# Substitutions in a nanobody against N-(5'-phosphoribosyl)anthranilate isomerase

The target was N-(5'-phosphoribosyl)anthranilate isomerase from Rhodobacterales.

Target sequence: MAVLPPQMTADVWLAQLFGSNEARRGGVVKRKVRDVERLVGRKRFLDELDRLGFQAVENGRHFVVFCNALPITRLR

Starting nanobody, numbered sequentially along the chain: QLQLVESGGGLVQAGGSMRLSCAASRNIDLFAMGWHRQAPGKQRELVAKIIKVKIDYADSVKGRFTISRDNTKNTVYLQMNSLKVEDTAVYYCAASEFFSSKDYWGQGTQVTVSS

Every structure and binding effect described here was predicted by computation, not measured.

## L30M

The first mutant replaced Leu30, in the binder's CDR1, with methionine. The starting design had no reliable pose, so the leucine's contacts were unknown. Relative to that design, L30M was predicted to be beneficial for binding. Met30 lay against target Phe18 and Gly19, where its flexible, unbranched chain may have fitted the helix surface better than a forked leucine. This mutant became the template, the design on which further substitutions were made.

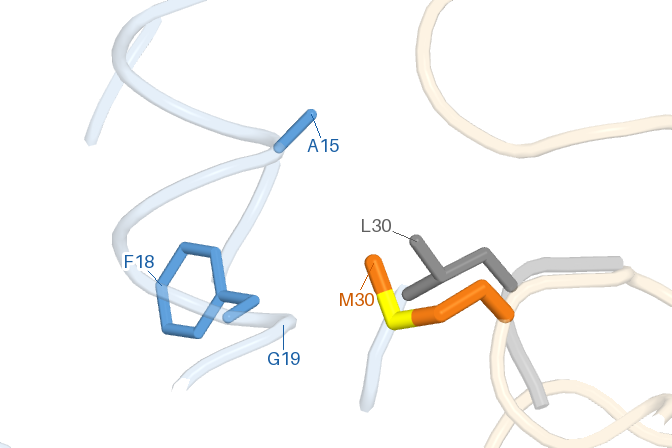
L30M beside target Ala15, Phe18 and Gly19, with the old side chain in gray, the new one in orange and target residues in blue. These views use one predicted model apiece and draw its polar contacts as dashes; the text counts only contacts that most of the models share.

## D29F

Binder Asp29, which formed a salt bridge from CDR1 to target Arg24, was changed to phenylalanine. Bearing D29F, the binder was expected to bind with about the same strength. Phe29 rested against Arg24, while binder Asn27 lost its hydrogen bond to that arginine. Contact between an aromatic ring and the arginine may have offset the lost polar interactions. The template kept Asp29.

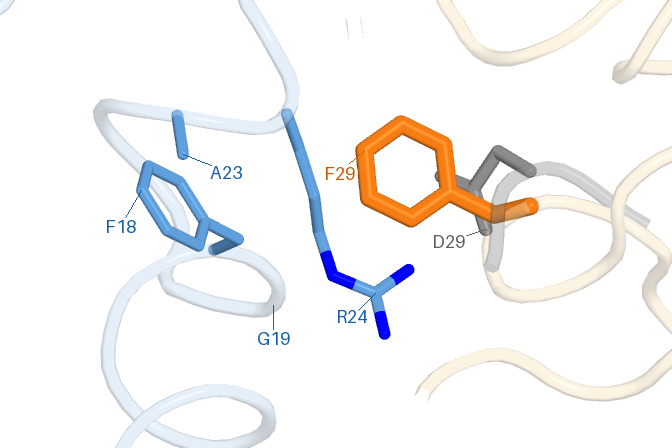
D29F with target Phe18, Gly19, Ala23 and Arg24.

## V53P

Proline replaced Val53, a CDR2 residue that nestled against target loop residues Gly53, Phe54, Asn68 and Ala69. The predicted effect on binding was strongly unfavorable. The mutant could not be placed on the target with confidence. Proline restricts the backbone and removes its amide hydrogen, and either change could have disturbed CDR2.

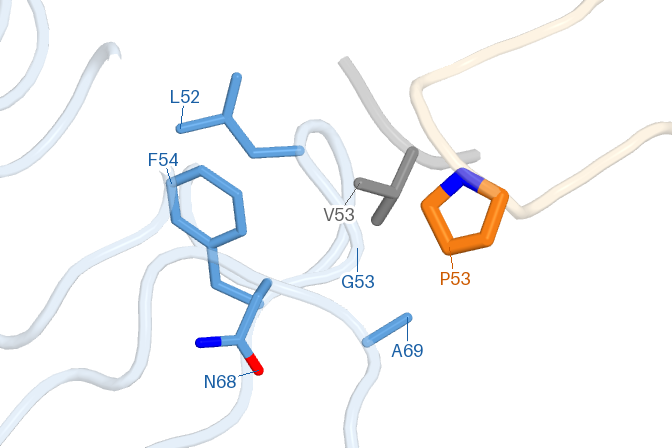
V53P with target Leu52, Gly53, Phe54, Asn68 and Ala69.

## I51E

Ile51 in the binder's CDR2, which touched target helix residues Arg51 and Leu52, became glutamate. In a word, predicted binding was worse. No dependable pose emerged. Although glutamate can pair with arginine, the cost of putting a charge into a nonpolar contact probably outweighed any such attraction.

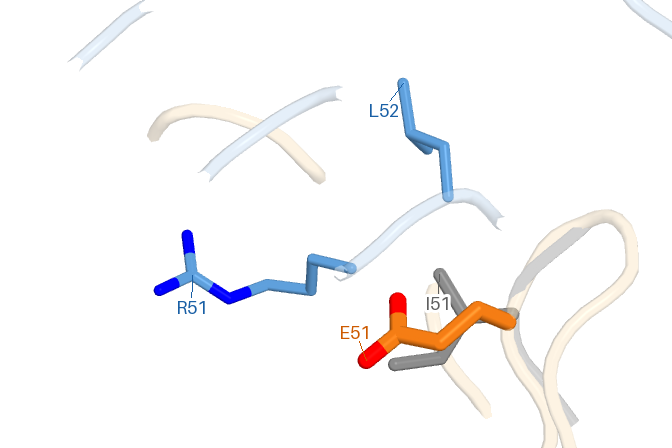
I51E with target Arg51 and Leu52.

## F99L

Phe99 in CDR3 was exchanged for leucine. Its ring had contacted Asp11, Leu14, Ala15, Phe18 and Glu48, all in target helices. Relative to the template, F99L was predicted to be highly detrimental to binding. The new contacts were uncertain, but leucine, though also hydrophobic, may have been a poor match for a site suited to a flat ring.

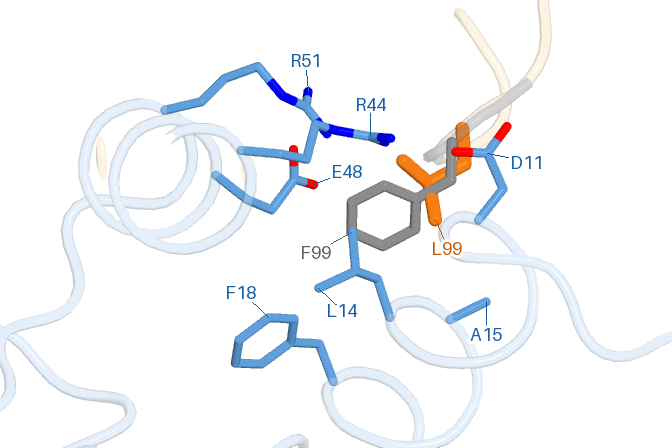
F99L with target Asp11, Leu14, Ala15, Phe18, Arg44, Glu48 and Arg51.

## D29Q and V53I

This mutant put glutamine in place of Asp29, the partner of target Arg24, and isoleucine in place of Val53, which met the target loops. With both substitutions, the binder was expected to bind far less strongly. It had no well-defined pose. The lost charge, crowding by isoleucine's extra carbon, or both could have been responsible.

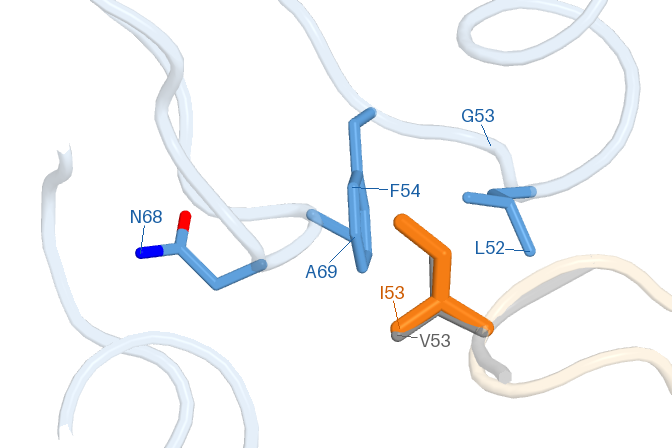
V53I in the double mutant, overlaid on the template's pose, with target Leu52, Gly53, Phe54, Asn68 and Ala69.

## F99G

Glycine replaced binder Phe99, removing the ring that lay against the target helices around Leu14 and Glu48. The computed effect on binding was unfavorable. The binding mode was unresolved, though lost packing was a plausible cause. The penalty was smaller than with leucine, a difference that the contacts did not explain.

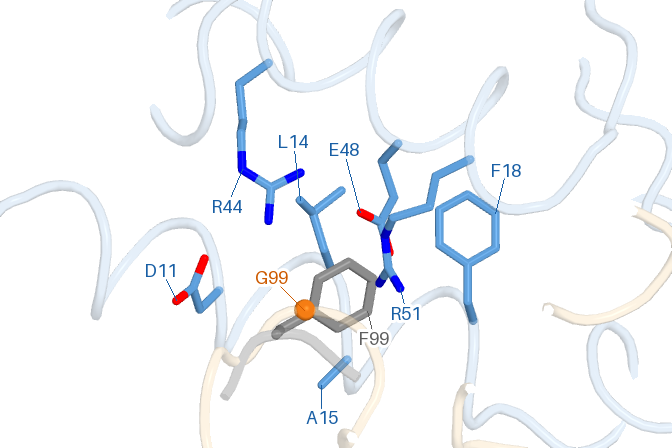
F99G with target Asp11, Leu14, Ala15, Phe18, Arg44, Glu48 and Arg51.

## V53Y and F99R

Binder Val53, against the target loops, became tyrosine, and binder Phe99, against the helices, became arginine. In short, predicted binding was much worse. No trustworthy complex was obtained. Tyrosine may have been too bulky and arginine too polar for their respective sites, but their effects could not be separated.

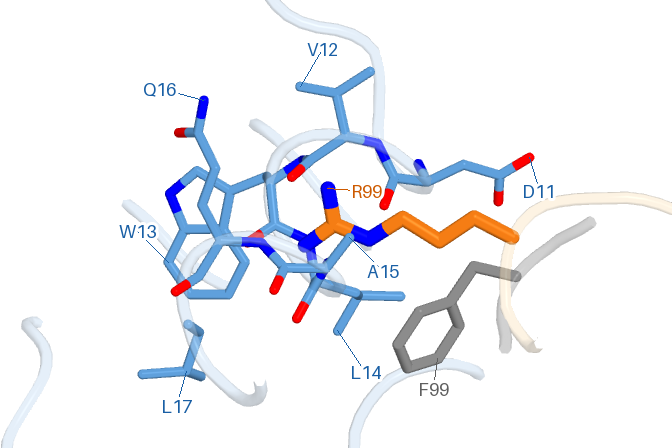
F99R in the double mutant, overlaid on the template's pose, with target residues Asp11 through Leu17.

## M30S and V53L

Serine replaced Met30, which covered target Phe18 and Gly19, and leucine replaced Val53, next to target Gly53 and Phe54. Compared with the template, the pair was predicted to be very harmful to binding. The mutant's position on the target was unclear. Serine offers little nonpolar surface, and leucine branches farther from the backbone than valine, so either could have spoiled the fit.

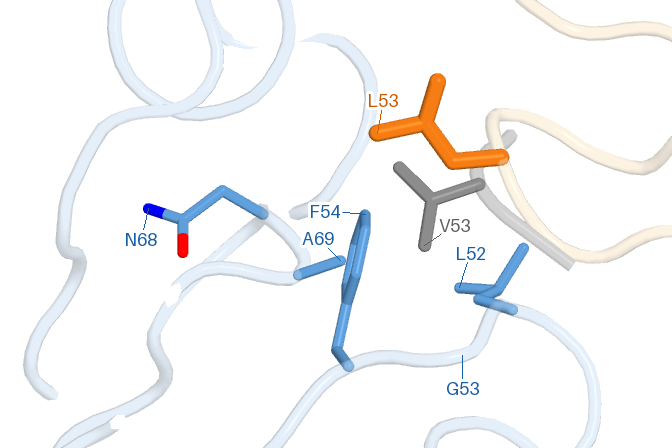
V53L in the double mutant, overlaid on the template's pose, with target Leu52, Gly53, Phe54, Asn68 and Ala69.

## D29Q and I51Y

Asp29, salt-bridged to target Arg24, again became glutamine, while Ile51, beside target Arg51 and Leu52, became tyrosine. Carrying these substitutions, the binder was modelled as binding much more weakly. Its contacts could not be assigned. The pair removed a charge at one site and added bulk at another, and this mutant alone could not show which mattered.

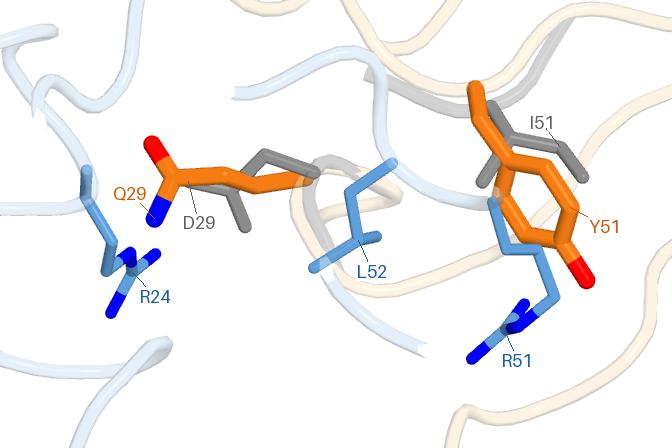
I51Y and D29Q, overlaid on the template's pose, with target Arg24, Arg51 and Leu52.

## D29T

Threonine was substituted for binder Asp29, the acidic partner of target Arg24. For binding, the prediction was sharply unfavorable. There was no reliable pose to inspect. Threonine has neither aspartate's charge nor phenylalanine's broad ring, so it plausibly lacked a good way to engage the arginine.

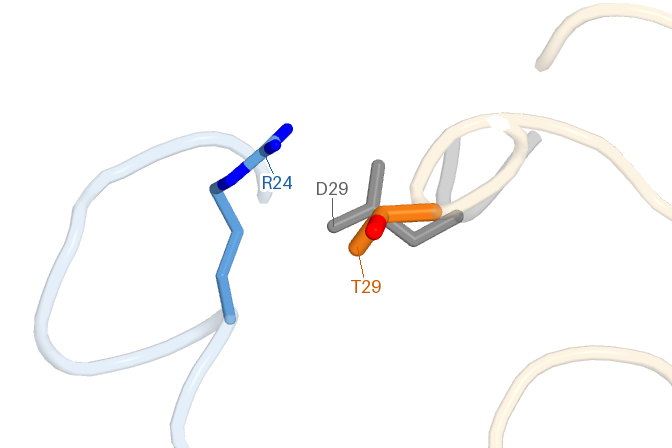
D29T with target Arg24.

## I51Y

Tyrosine replaced binder Ile51, the neighbor of target Arg51 and Leu52, this time with Asp29 intact. Put briefly, expected binding was far worse. The mutant could not be positioned reliably, perhaps because the ring needed more room than the site allowed. I51Y was thus enough for a large decline, and its earlier pairing with D29Q said little about glutamine.

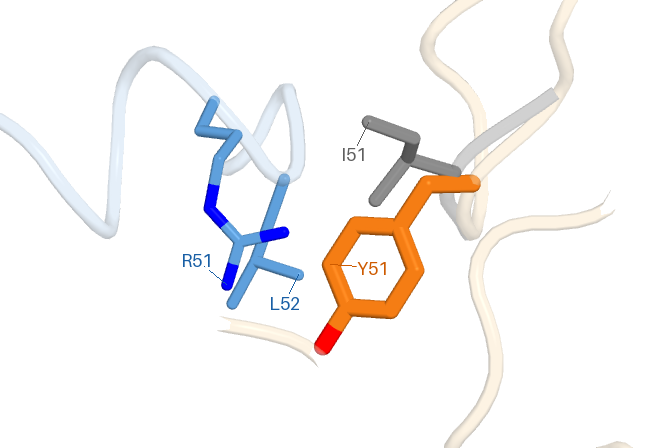
I51Y, overlaid on the template's pose, with target Arg51 and Leu52.

## F99Y

This substitution added a hydroxyl to binder Phe99, whose ring touched target Asp11, Leu14, Ala15, Phe18 and Glu48. Relative to the template, F99Y was predicted to benefit binding. Tyr99 kept all of those contacts except Phe18 and made a hydrogen bond to Glu48, suggesting that it added a polar anchor while preserving most of the ring's packing.

In CDR2, binder Lys54 traded a hydrogen bond to the backbone of target Asp50 for a backbone-to-backbone bond with target Leu52, and came into contact with target Gly53. This shift may also have contributed. The mutant, carrying L30M and F99Y, became the template.

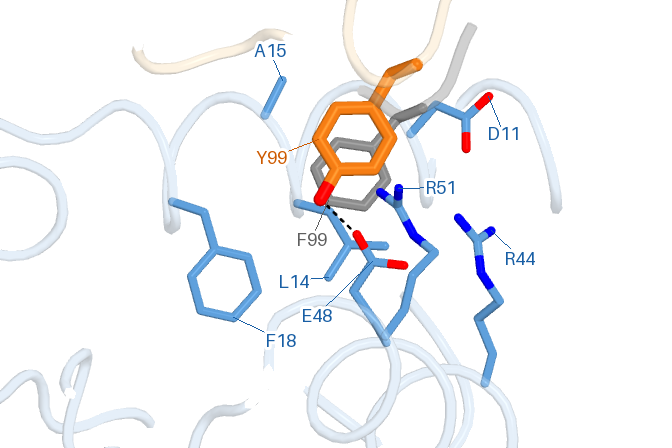
F99Y with target Asp11, Leu14, Ala15, Phe18, Arg44, Glu48 and Arg51.

## M30L and V53A

Met30, on target Phe18 and Gly19, was returned to leucine, and Val53 was trimmed to alanine. In this template the valine touched the target loops and shared a backbone hydrogen bond with target Leu52. With these substitutions, the binder was expected to bind far less tightly. No convincing pose was found. Leucine had already fared worse than methionine at position 30, and alanine may have added to the loss by leaving a gap against the loops.

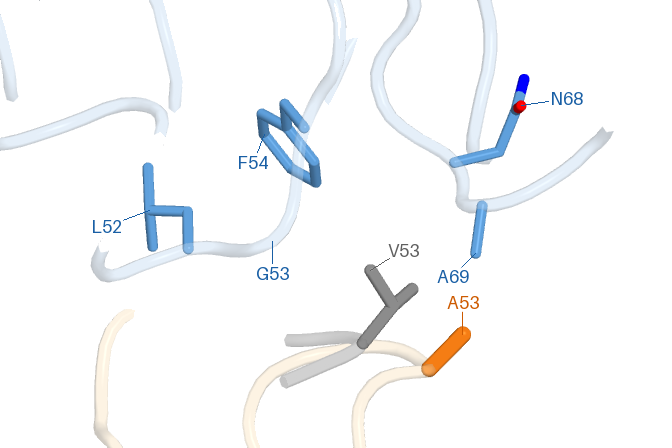
V53A with target Leu52, Gly53, Phe54, Asn68 and Ala69.

## D29F on the Tyr99 template

Phenylalanine again replaced Asp29, which now both leaned on target Arg24 and formed a salt bridge with it. The modelled effect on binding was unfavorable. Phe29 contacted target Gly19 and Arg24, and binder Lys52 gained a hydrogen bond to the backbone of target Phe18. These gains apparently did not repay the lost salt bridge. The contacts did not make clear why the same exchange had been about neutral on the earlier template.

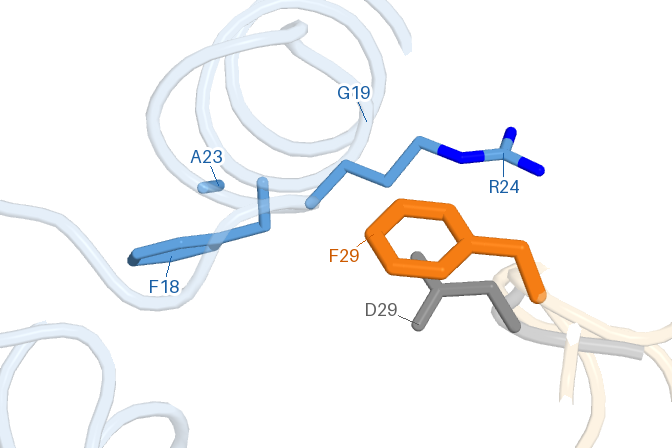
D29F with target Phe18, Gly19, Ala23 and Arg24.

## K52M and F98L

Lys52 in CDR2, which lay against target Leu52 and Phe54, became methionine. Phe98 in CDR3, which also touched target Leu52, became leucine. Summed up, predicted binding was far better.

Met52 kept both of the lysine's partners, possibly sparing the cost of holding a charge beside two hydrophobic residues. Leu98 no longer touched target Leu52 but made a backbone hydrogen bond to target Arg51, and binder Tyr99 lost contact with target Asp11. Neither substitution was tested alone, so the gain could only be credited to the pair. Both were carried into the template.

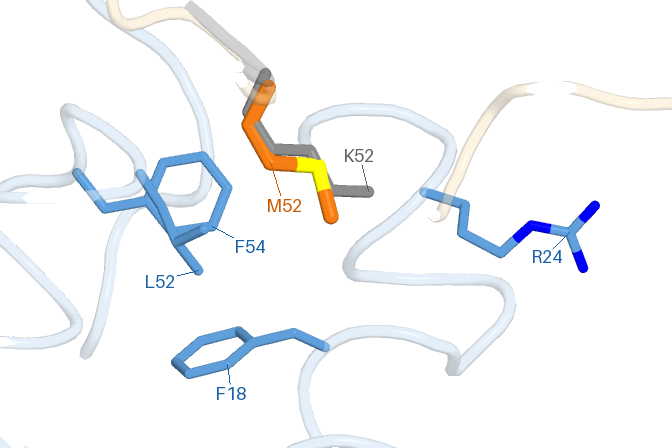
K52M with target Phe18, Arg24, Leu52 and Phe54.

## M52W

Tryptophan replaced binder Met52, which sat on target Leu52 and Phe54. Relative to the template, M52W was predicted to be severely detrimental to binding.

Trp52 retained those partners and also reached target Phe18, Ala23 and Arg24, while binder Tyr99 regained target Asp11. However, binder Ile51 and Lys54 both lost their packing against target Leu52, and Lys54 lost its backbone hydrogen bond to it. The large indole probably pushed its CDR2 neighbors out of place, at a cost greater than the value of its new contacts.

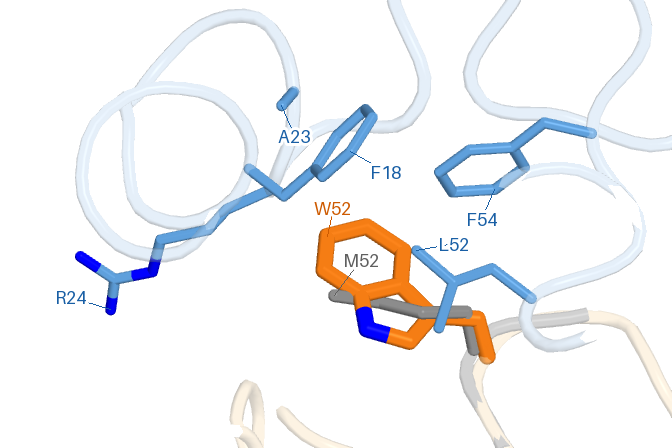
M52W with target Phe18, Ala23, Arg24, Leu52 and Phe54.

## Y99D

Aspartate replaced binder Tyr99, which rested on target Leu14, Ala15 and Glu48 and hydrogen-bonded to the glutamate. Bearing Y99D, the binder was expected to bind much less strongly. Its pose was indeterminate. The substitution removed the ring and probably brought a negative charge near target Glu48, so both lost packing and repulsion were plausible.

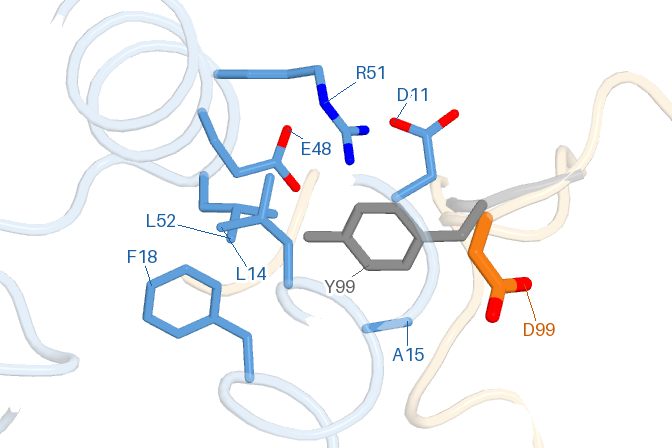
Y99D with target Asp11, Leu14, Ala15, Phe18, Glu48, Arg51 and Leu52.

## L30M, K52M, F98L and F99Y together

The best design of the series carried these four substitutions. It was predicted to bind far better than the starting nanobody, and its interface was modelled with confidence.

Final sequence: QLQLVESGGGLVQAGGSMRLSCAASRNIDMFAMGWHRQAPGKQRELVAKIIMVKIDYADSVKGRFTISRDNTKNTVYLQMNSLKVEDTAVYYCAASELYSSKDYWGQGTQVTVSS

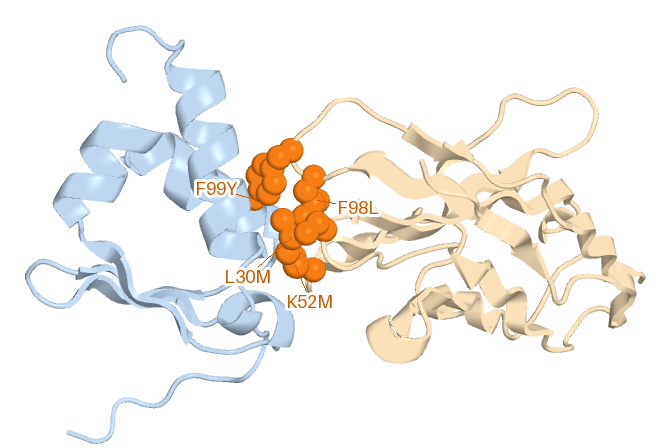
The whole final complex, with the target in pale blue, the binder in pale orange and side chains that differ from the start as orange spheres.

In CDR1, the predictions favored aspartate at position 29, paired with target Arg24, and methionine over leucine at position 30, against target Phe18 and Gly19. At position 29, threonine was very costly and phenylalanine was neutral at best.

In CDR2, they favored nonpolar side chains of moderate size. Binder Ile51, Met52 and Val53 covered target Leu52 and the adjoining loops, while the backbones of binder Val53 and Lys54 hydrogen-bonded to that leucine. The residues to avoid were glutamate or tyrosine at 51, tryptophan at 52 and proline at 53. Every other replacement of Val53 also fared badly, though always alongside a second substitution.

In CDR3, they favored an aromatic ring at position 99, preferably a tyrosine able to hydrogen-bond to target Glu48, and disfavored leucine, glycine and aspartate there. Leu98 was supported only in combination with Met52. Overall, the predictions favored polar partners for target Arg24 and Glu48 and a close hydrophobic fit around target Leu52, without extra bulk that could disrupt the backbone pairing.